# Designing a minibinder against bacterial guanylate kinase

A protein surface that mixes nonpolar and charged side chains poses two problems at once. A binder has to cover the greasy parts closely enough to exclude water, yet avoid burying charges without a partner. The site studied here, on a bacterial guanylate kinase, was such a surface. All structures and binding effects described below were computational predictions, with no experimental measurement behind them.

Target sequence: MKGNRLIIISAPSGTGKTSVIQRLLVTHPNMIHSVSCTTRPKRGAEVDGKDYHFIPQEIFQQWIKEGKFVEWAKVHHRYYGTLKAPLDQALQEGKDVVLDLDVEGGMALKKIYGERALTLFLLPPSVEELERRLSERGTDSPEERQIRLDNAHHELAHKDRYDHQIMNDNLKHACEAIEKLLKQD

Starting binder, 64 residues: MRRPSSRESRREKRRLIQELARLMRKHGMIRDPNRKFWMAILNSETVRELRKMLRLFERYYRNQ

Modelled complex:
């Protein structure tokens, strides 16, 4: 493994991104997962430092003004973001860092880190299967279902902006394809 | 005396990091699972930025 890279993975909801990342982390001891910062309160059994870094909103907002985030967003009155310093330290230590980001976050990091960022888009076996899975949540209102479908189509529309597209029809095969890319040059 | 030496700056930086870390541990912001994250942030800052951060965190905790 080369190390010293950001591996940015995006996927529509329901594509299996979490399982792919977890398997990569198990099989790559030099890889760590980037933990996002948020201003939302910790819930239930969540652990500060593992699920999120839970940051007071006043501090988060000051860090936005100071340019400390490589990417951030406001979602439903809460902030989410990725700090530059911990990423840079992990890279300086020779680690690979995997991040699960949306399209906007992934493109922001690619712009900042250039050749050190490898962007991967996970594809479901078919668009029809993704639409079927998103439509089958029986408790969603028609409006909620449409929002999820719109978000998935929005994300899929950007797949060609990524360095590579990886089909997740089988978890092992998707991870093997990613491993081949990590071993190149 | 207008500008401290590199050695003086490193000493002041270590002092500020220790003071910030102590304050943050006292108030539960630094704990074992997030310790490496916070130390990365503190070590990355200049002396000037650490002084600003100390004032920010002191103000935040005073207002709790």
């Amino acid at each position: 493994m080369k190390g010293n890279r950001l591996i940015i993975i995006s996927a529509p909801s329901g594509t299996g991104k979490t399982s792919v990342i977890q398997r990569l982390l198990v099989t790559h001891p030099n890889m760590i997962h980037s933990v996002s910062c948020t201003t939302r309160p910790k819930r239930g059994a969540e652990v500060d430092g593992k699920d999120y870094h839970f940051i007071p909103q006043e501090i988060f907002q000051q860090w936005i003004k100071e340019g400390k985030f490589v990417e951030w967003a406001k979602v439903h009155h809460r902030y989410y973001g990725t700090l530059k310093a911990p990423l840079d330290q992990a890279l300086q230590e020779g680690k690979d860092v995997v991040l699960d980001l949306d399209v906007e976050g992934g493109m922001a990091l690619k712009k900042i880190y250039g050749e050190r960022a490898l962007t991967l888009f996970l594809l479901p076996p078919s668009v029809e299967e993704l639409e079927r899975r998103l439509s089958e949540r029986g408790t969603d209102s028609p409006e909620e279902r449409q929002i999820r479908l719109d978000n998935a189509h929005h994300e899929l529309a950007h797949k060609d902006r990524y360095d590579h597209q990886i089909m997740n029809d089988n978890l092992k095969h998707a991870c093997e394809a990613i491993e081949k890319l990590l071993k190149q040059d | 005396m207008r500008r401290p030496s590199s050695r003086e700056s490193r000493r002041e930086k270590r002092r500020l990091i220790q003071e910030l870390a102590r304050l943050m541990r006292k108030h539960g912001m630094i704990r074992d699972p997030n310790r490496k994250f916070w130390m990365a942030i503190l070590n990355s800052e200049t002396v000037r930025e650490l002084r600003k951060m100390l004032r920010l965190f002191e103000r935040y905790y005073r207002n709790q």

On the target, Ile55, Pro56, Ile59, Trp63, Leu83 and Pro86 offered nonpolar surface, while Asp48, Glu58, Glu66, Lys68 and Glu93 supplied charges. The binder met them with its second helix (including Phe37, Trp38 and Ile41), its third helix (including Leu56, Phe57 and Tyr60) and neighbouring loops. Every substitution was in the binder, and each variant was built on and compared with the best design so far.

## Ala40→Val/Arg48→Lys

This pair was predicted to strengthen binding. In helix 2, Ala40 had touched the target's Gln89, and the larger valine reached Pro86 as well. Position 48, in helix 3, made no lasting contact as arginine or lysine. Added nonpolar packing was the likelier explanation, although neither substitution was tested alone. Both were carried forward.

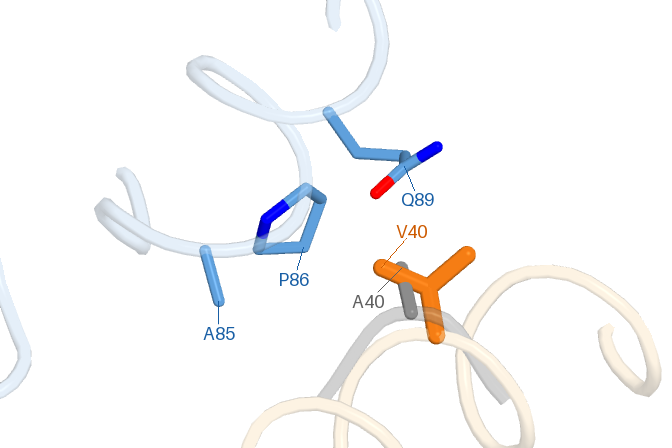
Ala40→Val beside the target's Ala85, Pro86 and Gln89, with the old side chain gray, the new one orange and target residues blue. These views use one predicted model apiece and draw its polar contacts as dashes; the discussion ignores those that don't recur across predictions.

## Phe57→Trp

Computed binding was essentially unchanged by Phe57→Trp. The helix 3 phenylalanine had rested on the target's Ile59, and tryptophan extended the contact to Pro56. The larger ring apparently fitted without adding anything useful, so Phe57 stayed.

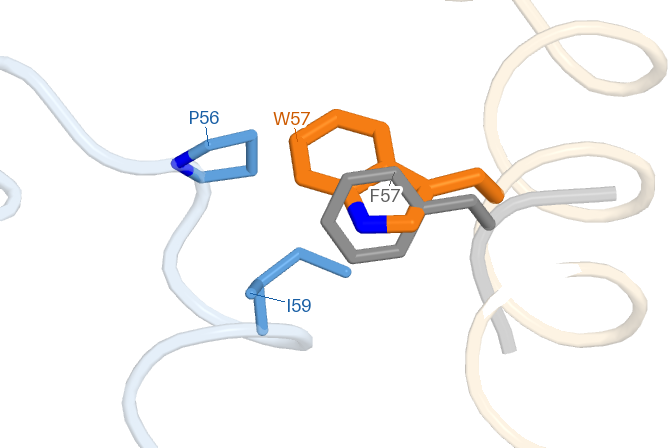
Phe57→Trp with the target's Pro56 and Ile59.

## Met29→Val/Arg59→Lys

These substitutions left the predicted stability of the complex about the same. In the loop before helix 2, valine lost methionine's packing on the target's Pro56 and only grazed Asp48. In helix 3, lysine did not keep arginine's salt bridge to the target's Glu58. New contacts elsewhere, such as the binder's Met53 on the target's Trp63, may have compensated. The pair was not kept.

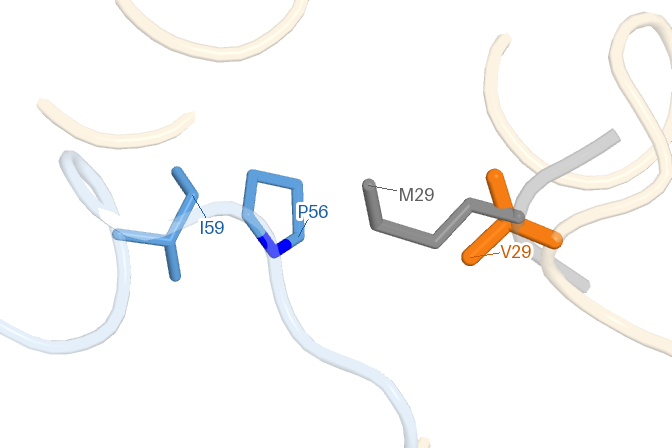
Met29→Val with the target's Pro56 and Ile59.

## Ile41→Asp/Glu45→Leu/Leu56→Ile

This variant was predicted to bind far worse, and no reliable bound structure emerged. Ile41 had packed on the target's Leu83 and Pro86, the loop residue Glu45 had paired with Lys68, and Leu56 had lain against Glu58, Ile59 and Gln62. Pressing a carboxylate against nonpolar surface costs it its water, which made Asp41 a plausible culprit, but the other changes could have contributed. All were discarded.

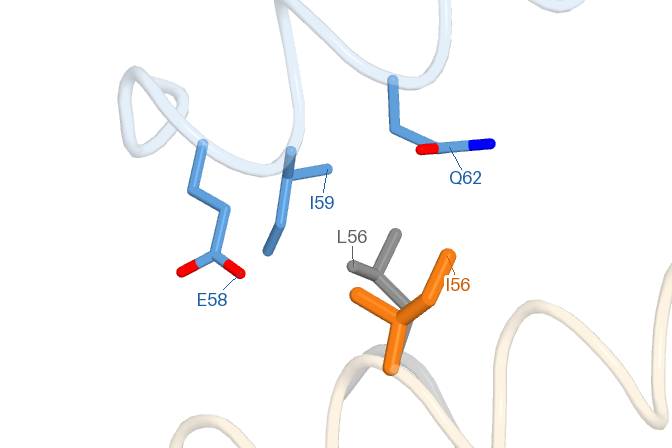
Leu56→Ile, with the variant superimposed on the earlier design's pose, beside the target's Glu58, Ile59 and Gln62.

## Lys36→Tyr/Ile41→Tyr/Glu49→Tyr

Computed binding went down sharply with these tyrosines. Position 36, in helix 2, lost its salt bridge to the target's Glu93. Position 49, in helix 3, traded a salt bridge to Lys68 for packing and for hydrogen bonds to Trp63 and Glu66. Tyr41 added the target's Trp63 and Ala85 to isoleucine's partners. The new contacts may not have repaid the lost charge pairs or the cost of partly burying a hydroxyl. The variant was dropped.

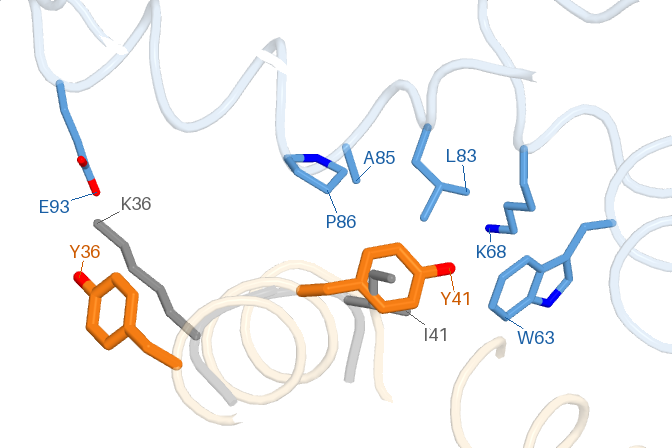
Ile41→Tyr and Lys36→Tyr with the target's Trp63, Lys68, Leu83, Ala85, Pro86 and Glu93.

## Asn34→Lys/Ile41→Met/Glu49→Gln

This combination was predicted to bind about as well as the best design so far. The loop residue Asn34 had hydrogen-bonded to the target's Asp48, and lysine formed a salt bridge there instead. Met41 kept the target's Leu83 and reached Trp63 and Lys68, but left Pro86. Neutral Gln49 gave up the salt bridge to Lys68. Gains and losses may have cancelled, and nothing was carried forward.

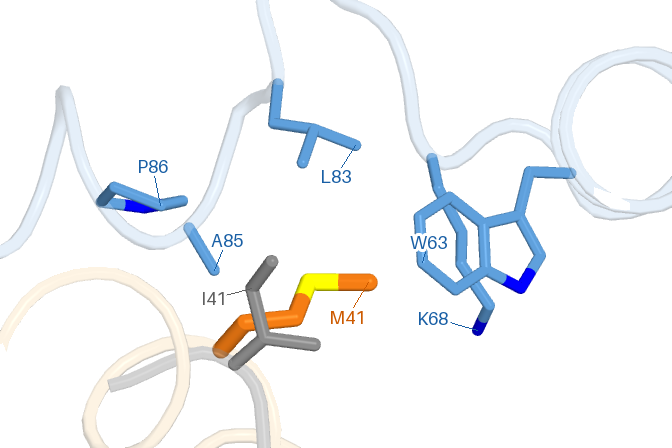
Ile41→Met among the target's Trp63, Lys68, Leu83, Ala85 and Pro86.

## Phe37→Leu/Glu49→Phe/Tyr60→Val

Together, these were predicted to destabilize the complex greatly. The binder's Phe37 had nestled among the target's Cys37, His53, Leu83 and Pro86, whereas leucine reached only His53 and Pro86. Phe49 exchanged the Lys68 salt bridge for packing on the target's Gln62, Trp63 and Glu66. Val60, like the tyrosine it replaced, touched Pro56. Poorer filling at position 37 was one reasonable explanation, though it was not isolated. The set was rejected.

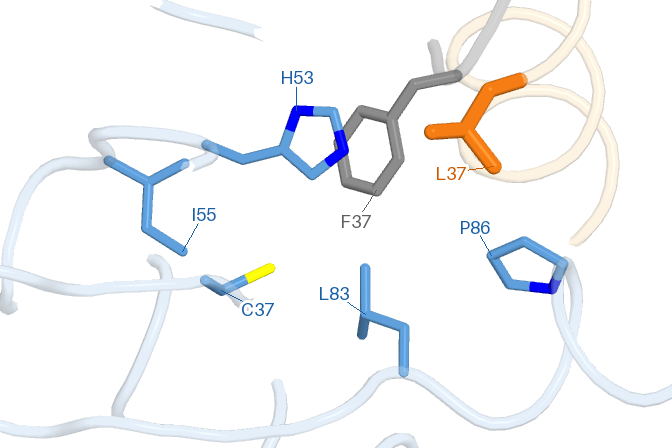
Phe37→Leu with the target's Cys37, His53, Ile55, Leu83 and Pro86.

## Met29→Val/Pro33→Glu

Binding was predicted to weaken with these loop substitutions. Met29 had packed on the target's Pro56, and Pro33 on Val47 and Lys50; both replacements merely brushed Asp48. The binder's Arg31 took over from Asn34 as the partner of Asp48. Since Val29 had already appeared in a neutral variant, suspicion fell on Glu33, which removed proline's backbone restraint and brought an acid near an acid. Neither was kept.

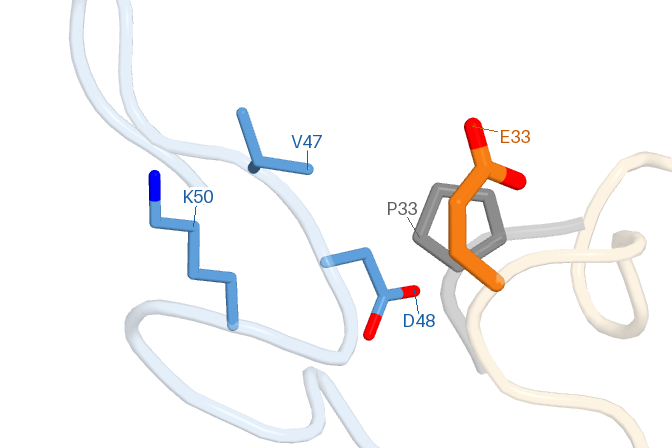
Pro33→Glu near the target's Val47, Asp48 and Lys50.

## Phe37→Met/Phe57→Tyr

Computed binding fell steeply for this pair, and the binder could not be placed with confidence. Flexible methionine may have been a poor substitute for the flat ring against the target's His53, Leu83 and Pro86. Position 57, over the target's Ile59, had accepted tryptophan, so size was an unlikely problem there, although tyrosine's hydroxyl could not be ruled out. Both phenylalanines stayed.

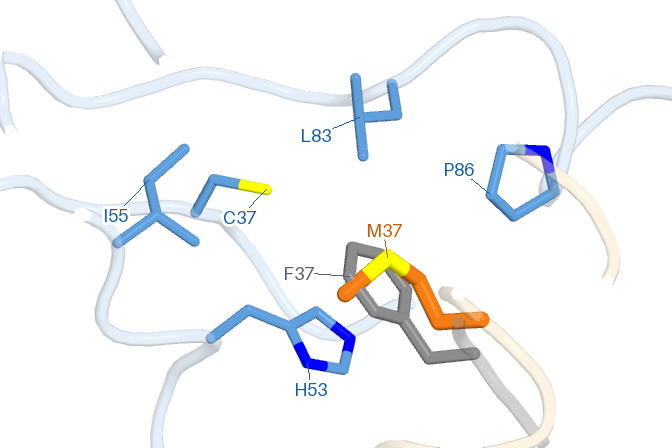
Phe37→Met with the target's Cys37, His53, Ile55, Leu83 and Pro86.

## Asn34→Asp/Glu49→Asp/Tyr60→Leu

The complex was predicted to be much less stable with these substitutions. Asp34 lost asparagine's hydrogen bond to the target's Asp48, as might be expected between two carboxylates. Asp49, shorter than glutamate, no longer paired with Lys68 and sat near the like-charged Glu66. Leu60 shifted from the target's Pro56 to Glu58, and the binder's Arg59 lost its salt bridge. Misplaced negative charge probably contributed. The variant was set aside.

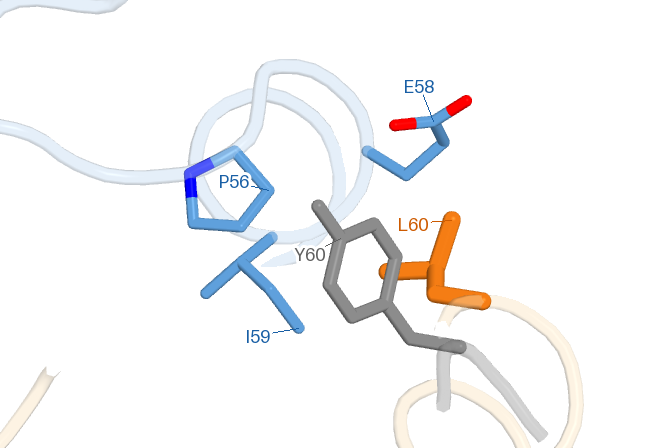
Tyr60→Leu with the target's Pro56, Glu58 and Ile59.

## Phe37→His/Lys52→Tyr

This pair was predicted to weaken binding severely, leaving no dependable model of the complex. Histidine offered a smaller, more polar ring to the target surface around Leu83 and Pro86. Tyrosine removed the helix 3 charge that had paired with the target's Glu66. Either could have mattered, but the result fitted the earlier losses that accompanied replacing Phe37. Neither was retained.

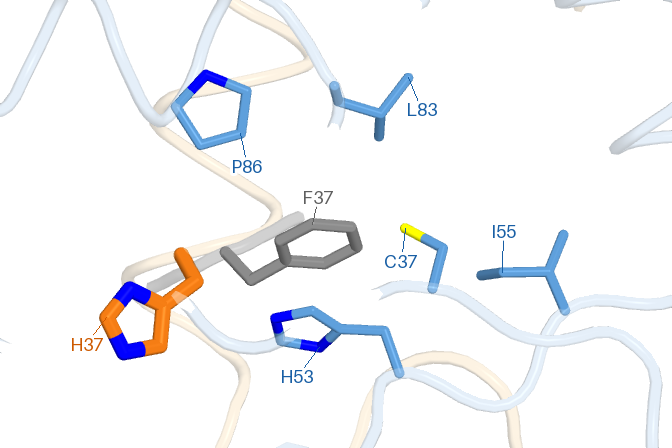
Phe37→His, with the variant overlaid on the earlier design's pose, among the target's Cys37, His53, Ile55, Leu83 and Pro86.

## Ile41→Phe

Computed binding went up greatly with Ile41→Phe. Phenylalanine kept isoleucine's contacts with the target's Leu83 and Pro86 and extended to Trp63 and Lys68. Nearby, the binder's Trp38 gained Leu83 and its Met53 gained Trp63, although Lys36 lost its salt bridge to Glu93.

The ring seemed to fill space that isoleucine had left open. Methionine had spanned this patch less completely, and tyrosine had brought a polar hydroxyl, though both had come with other substitutions. The Phe41 variant became the best design so far.

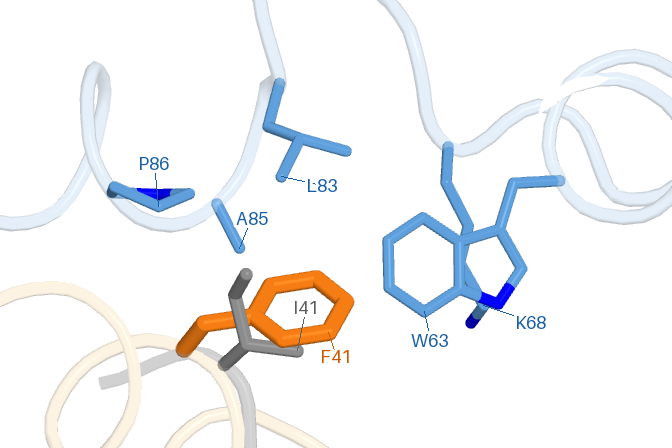
Ile41→Phe among the target's Trp63, Lys68, Leu83, Ala85 and Pro86.

## Arg2→Pro

Predicted binding hardly moved with Arg2→Pro. Neither side chain at this N-terminal loop position made steady contact with the target. The binder's Arg59 lost its salt bridge to Glu58, a change with no evident link to the substitution. The variant was not adopted.

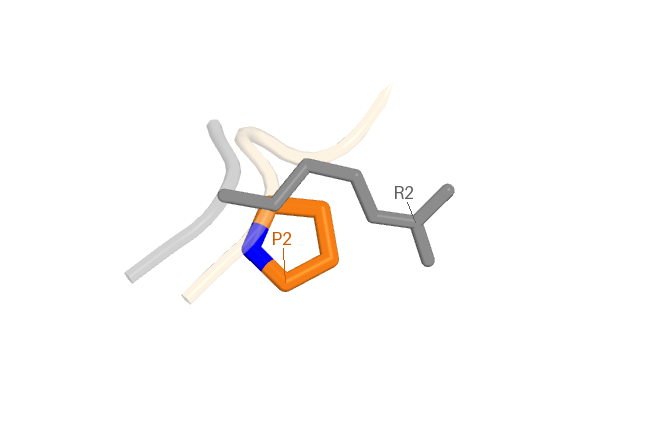
Arg2→Pro, with no target residue near enough to be drawn.

## Phe41→Tyr/Met53→Ile/Tyr60→Arg

This variant was predicted to bind much worse, and its placement on the target was uncertain. Tyr41 added a hydroxyl to the ring lying on the target's Trp63 and Leu83. In helix 3, a shorter, branched side chain replaced Met53 against Trp63, and a charged one replaced Tyr60 against Pro56, Glu58 and Ile59. Tyr41 had again accompanied a large loss, which suggested, without proving, that the hydroxyl was unwelcome. All were discarded.

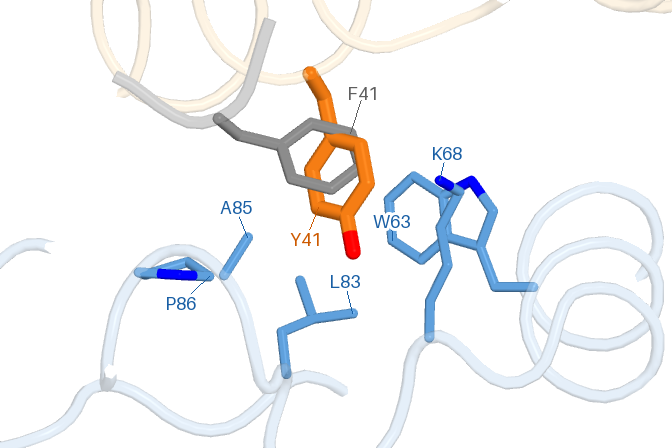
Phe41→Tyr with the target's Trp63, Lys68, Leu83, Ala85 and Pro86.

## Ser44→Leu/Phe57→Asn/Arg59→Asn

These changes were predicted to destabilize the complex substantially. In helix 2, Ser44 had only grazed the target's Ala85, whereas leucine packed on Ala85 and Gln89, and Val40 lost Gln89. Asn57 gave up phenylalanine's packing on the target's Ile59 and Trp63, and Asn59 lost the salt bridge to Glu58. That bridge had vanished in neutral variants too, so losing the ring at position 57 seemed the likelier cause. The variant was dropped.

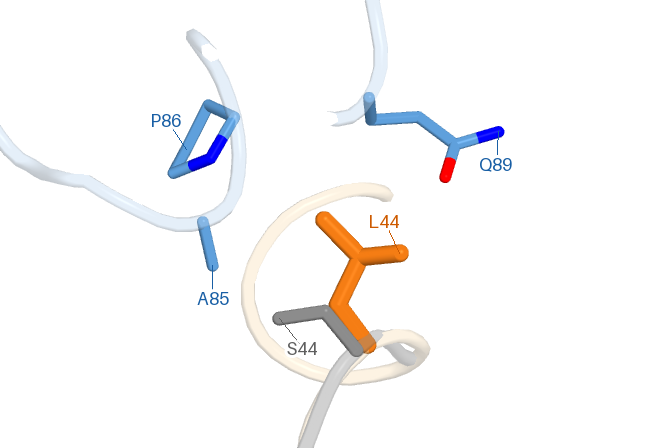
Ser44→Leu beside the target's Ala85, Pro86 and Gln89.

## Arg2→Pro/Glu45→Met/Lys52→Thr

This combination was predicted to stabilize the complex. Met45 replaced a salt bridge to the target's Lys68 with packing against it, plausibly along the lysine's hydrocarbon stem, while the binder's Glu49 supplied the opposite charge. Lys52 had by now only skimmed the target's Glu66, and threonine packed on Gln62 instead. The binder's Lys36 also regained Glu93. Pro2 made no contact and had been neutral alone, so the gain probably came from Met45, Thr52 or both. All were carried forward.

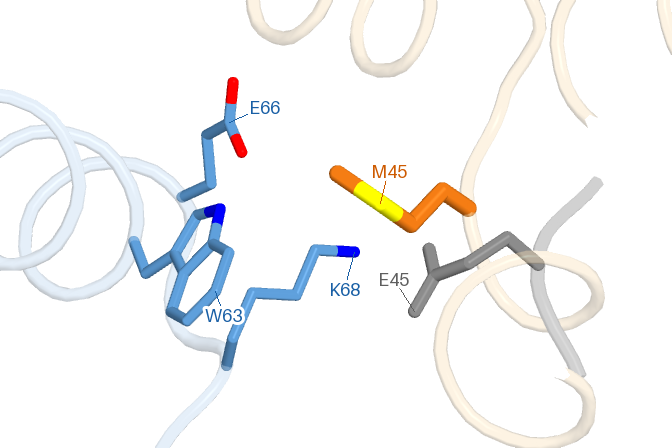
Glu45→Met near the target's Trp63, Glu66 and Lys68.

## The resulting design and its interface

The best design overall carried Arg2→Pro/Ala40→Val/Ile41→Phe/Glu45→Met/Arg48→Lys/Lys52→Thr. It was predicted to bind far better than the starting binder, with a confidently modelled interface.

Final sequence: MPRPSSRESRREKRRLIQELARLMRKHGMIRDPNRKFWMVFLNSMTVKELRTMLRLFERYYRNQ

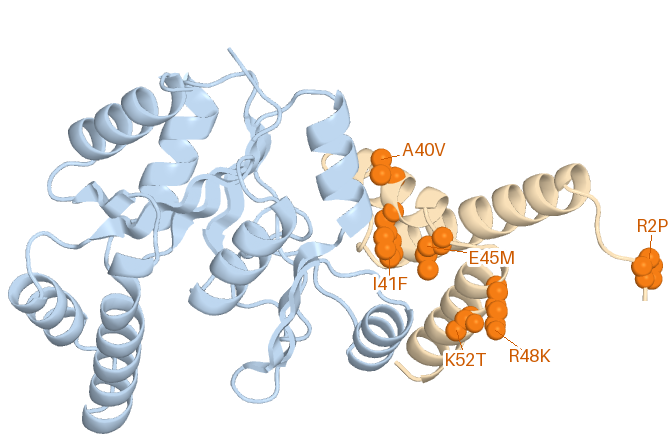
The whole final complex, with the target pale blue, the binder pale orange and the side chains that differ from the start as orange spheres.

The predictions favored an aromatic core on binder helix 2, with Phe37, Trp38 and Phe41 covering the target's His53, Ile55, Trp63, Leu83 and Pro86. The clearest evidence was for phenylalanine at position 41, the only substitution that improved computed binding when tested alone. Every variant that replaced Phe37 fared much worse, though each carried other changes.

Around that core, the predictions favored designs with Val40 against the target's Gln89, Met45 against Lys68 and Thr52 against Gln62. On helix 3, Met53, Leu56, Phe57 and Tyr60 covered the target's Trp63, Ile59 and Pro56, with either phenylalanine or tryptophan acceptable at position 57. The binder's Lys36, Glu49 and Arg59 paired with the target's Glu93, Lys68 and Glu58, but individual salt bridges came and went and seemed less decisive than packing.

Judging from variants with several substitutions, the predictions argued against smaller or more polar side chains at binder position 37, aspartate or tyrosine at 41, a small polar residue at 57, and new acids in the loop facing the target's Asp48. Overall, they favored close-fitting nonpolar rings at the centre of the site and complementary charges around its edge.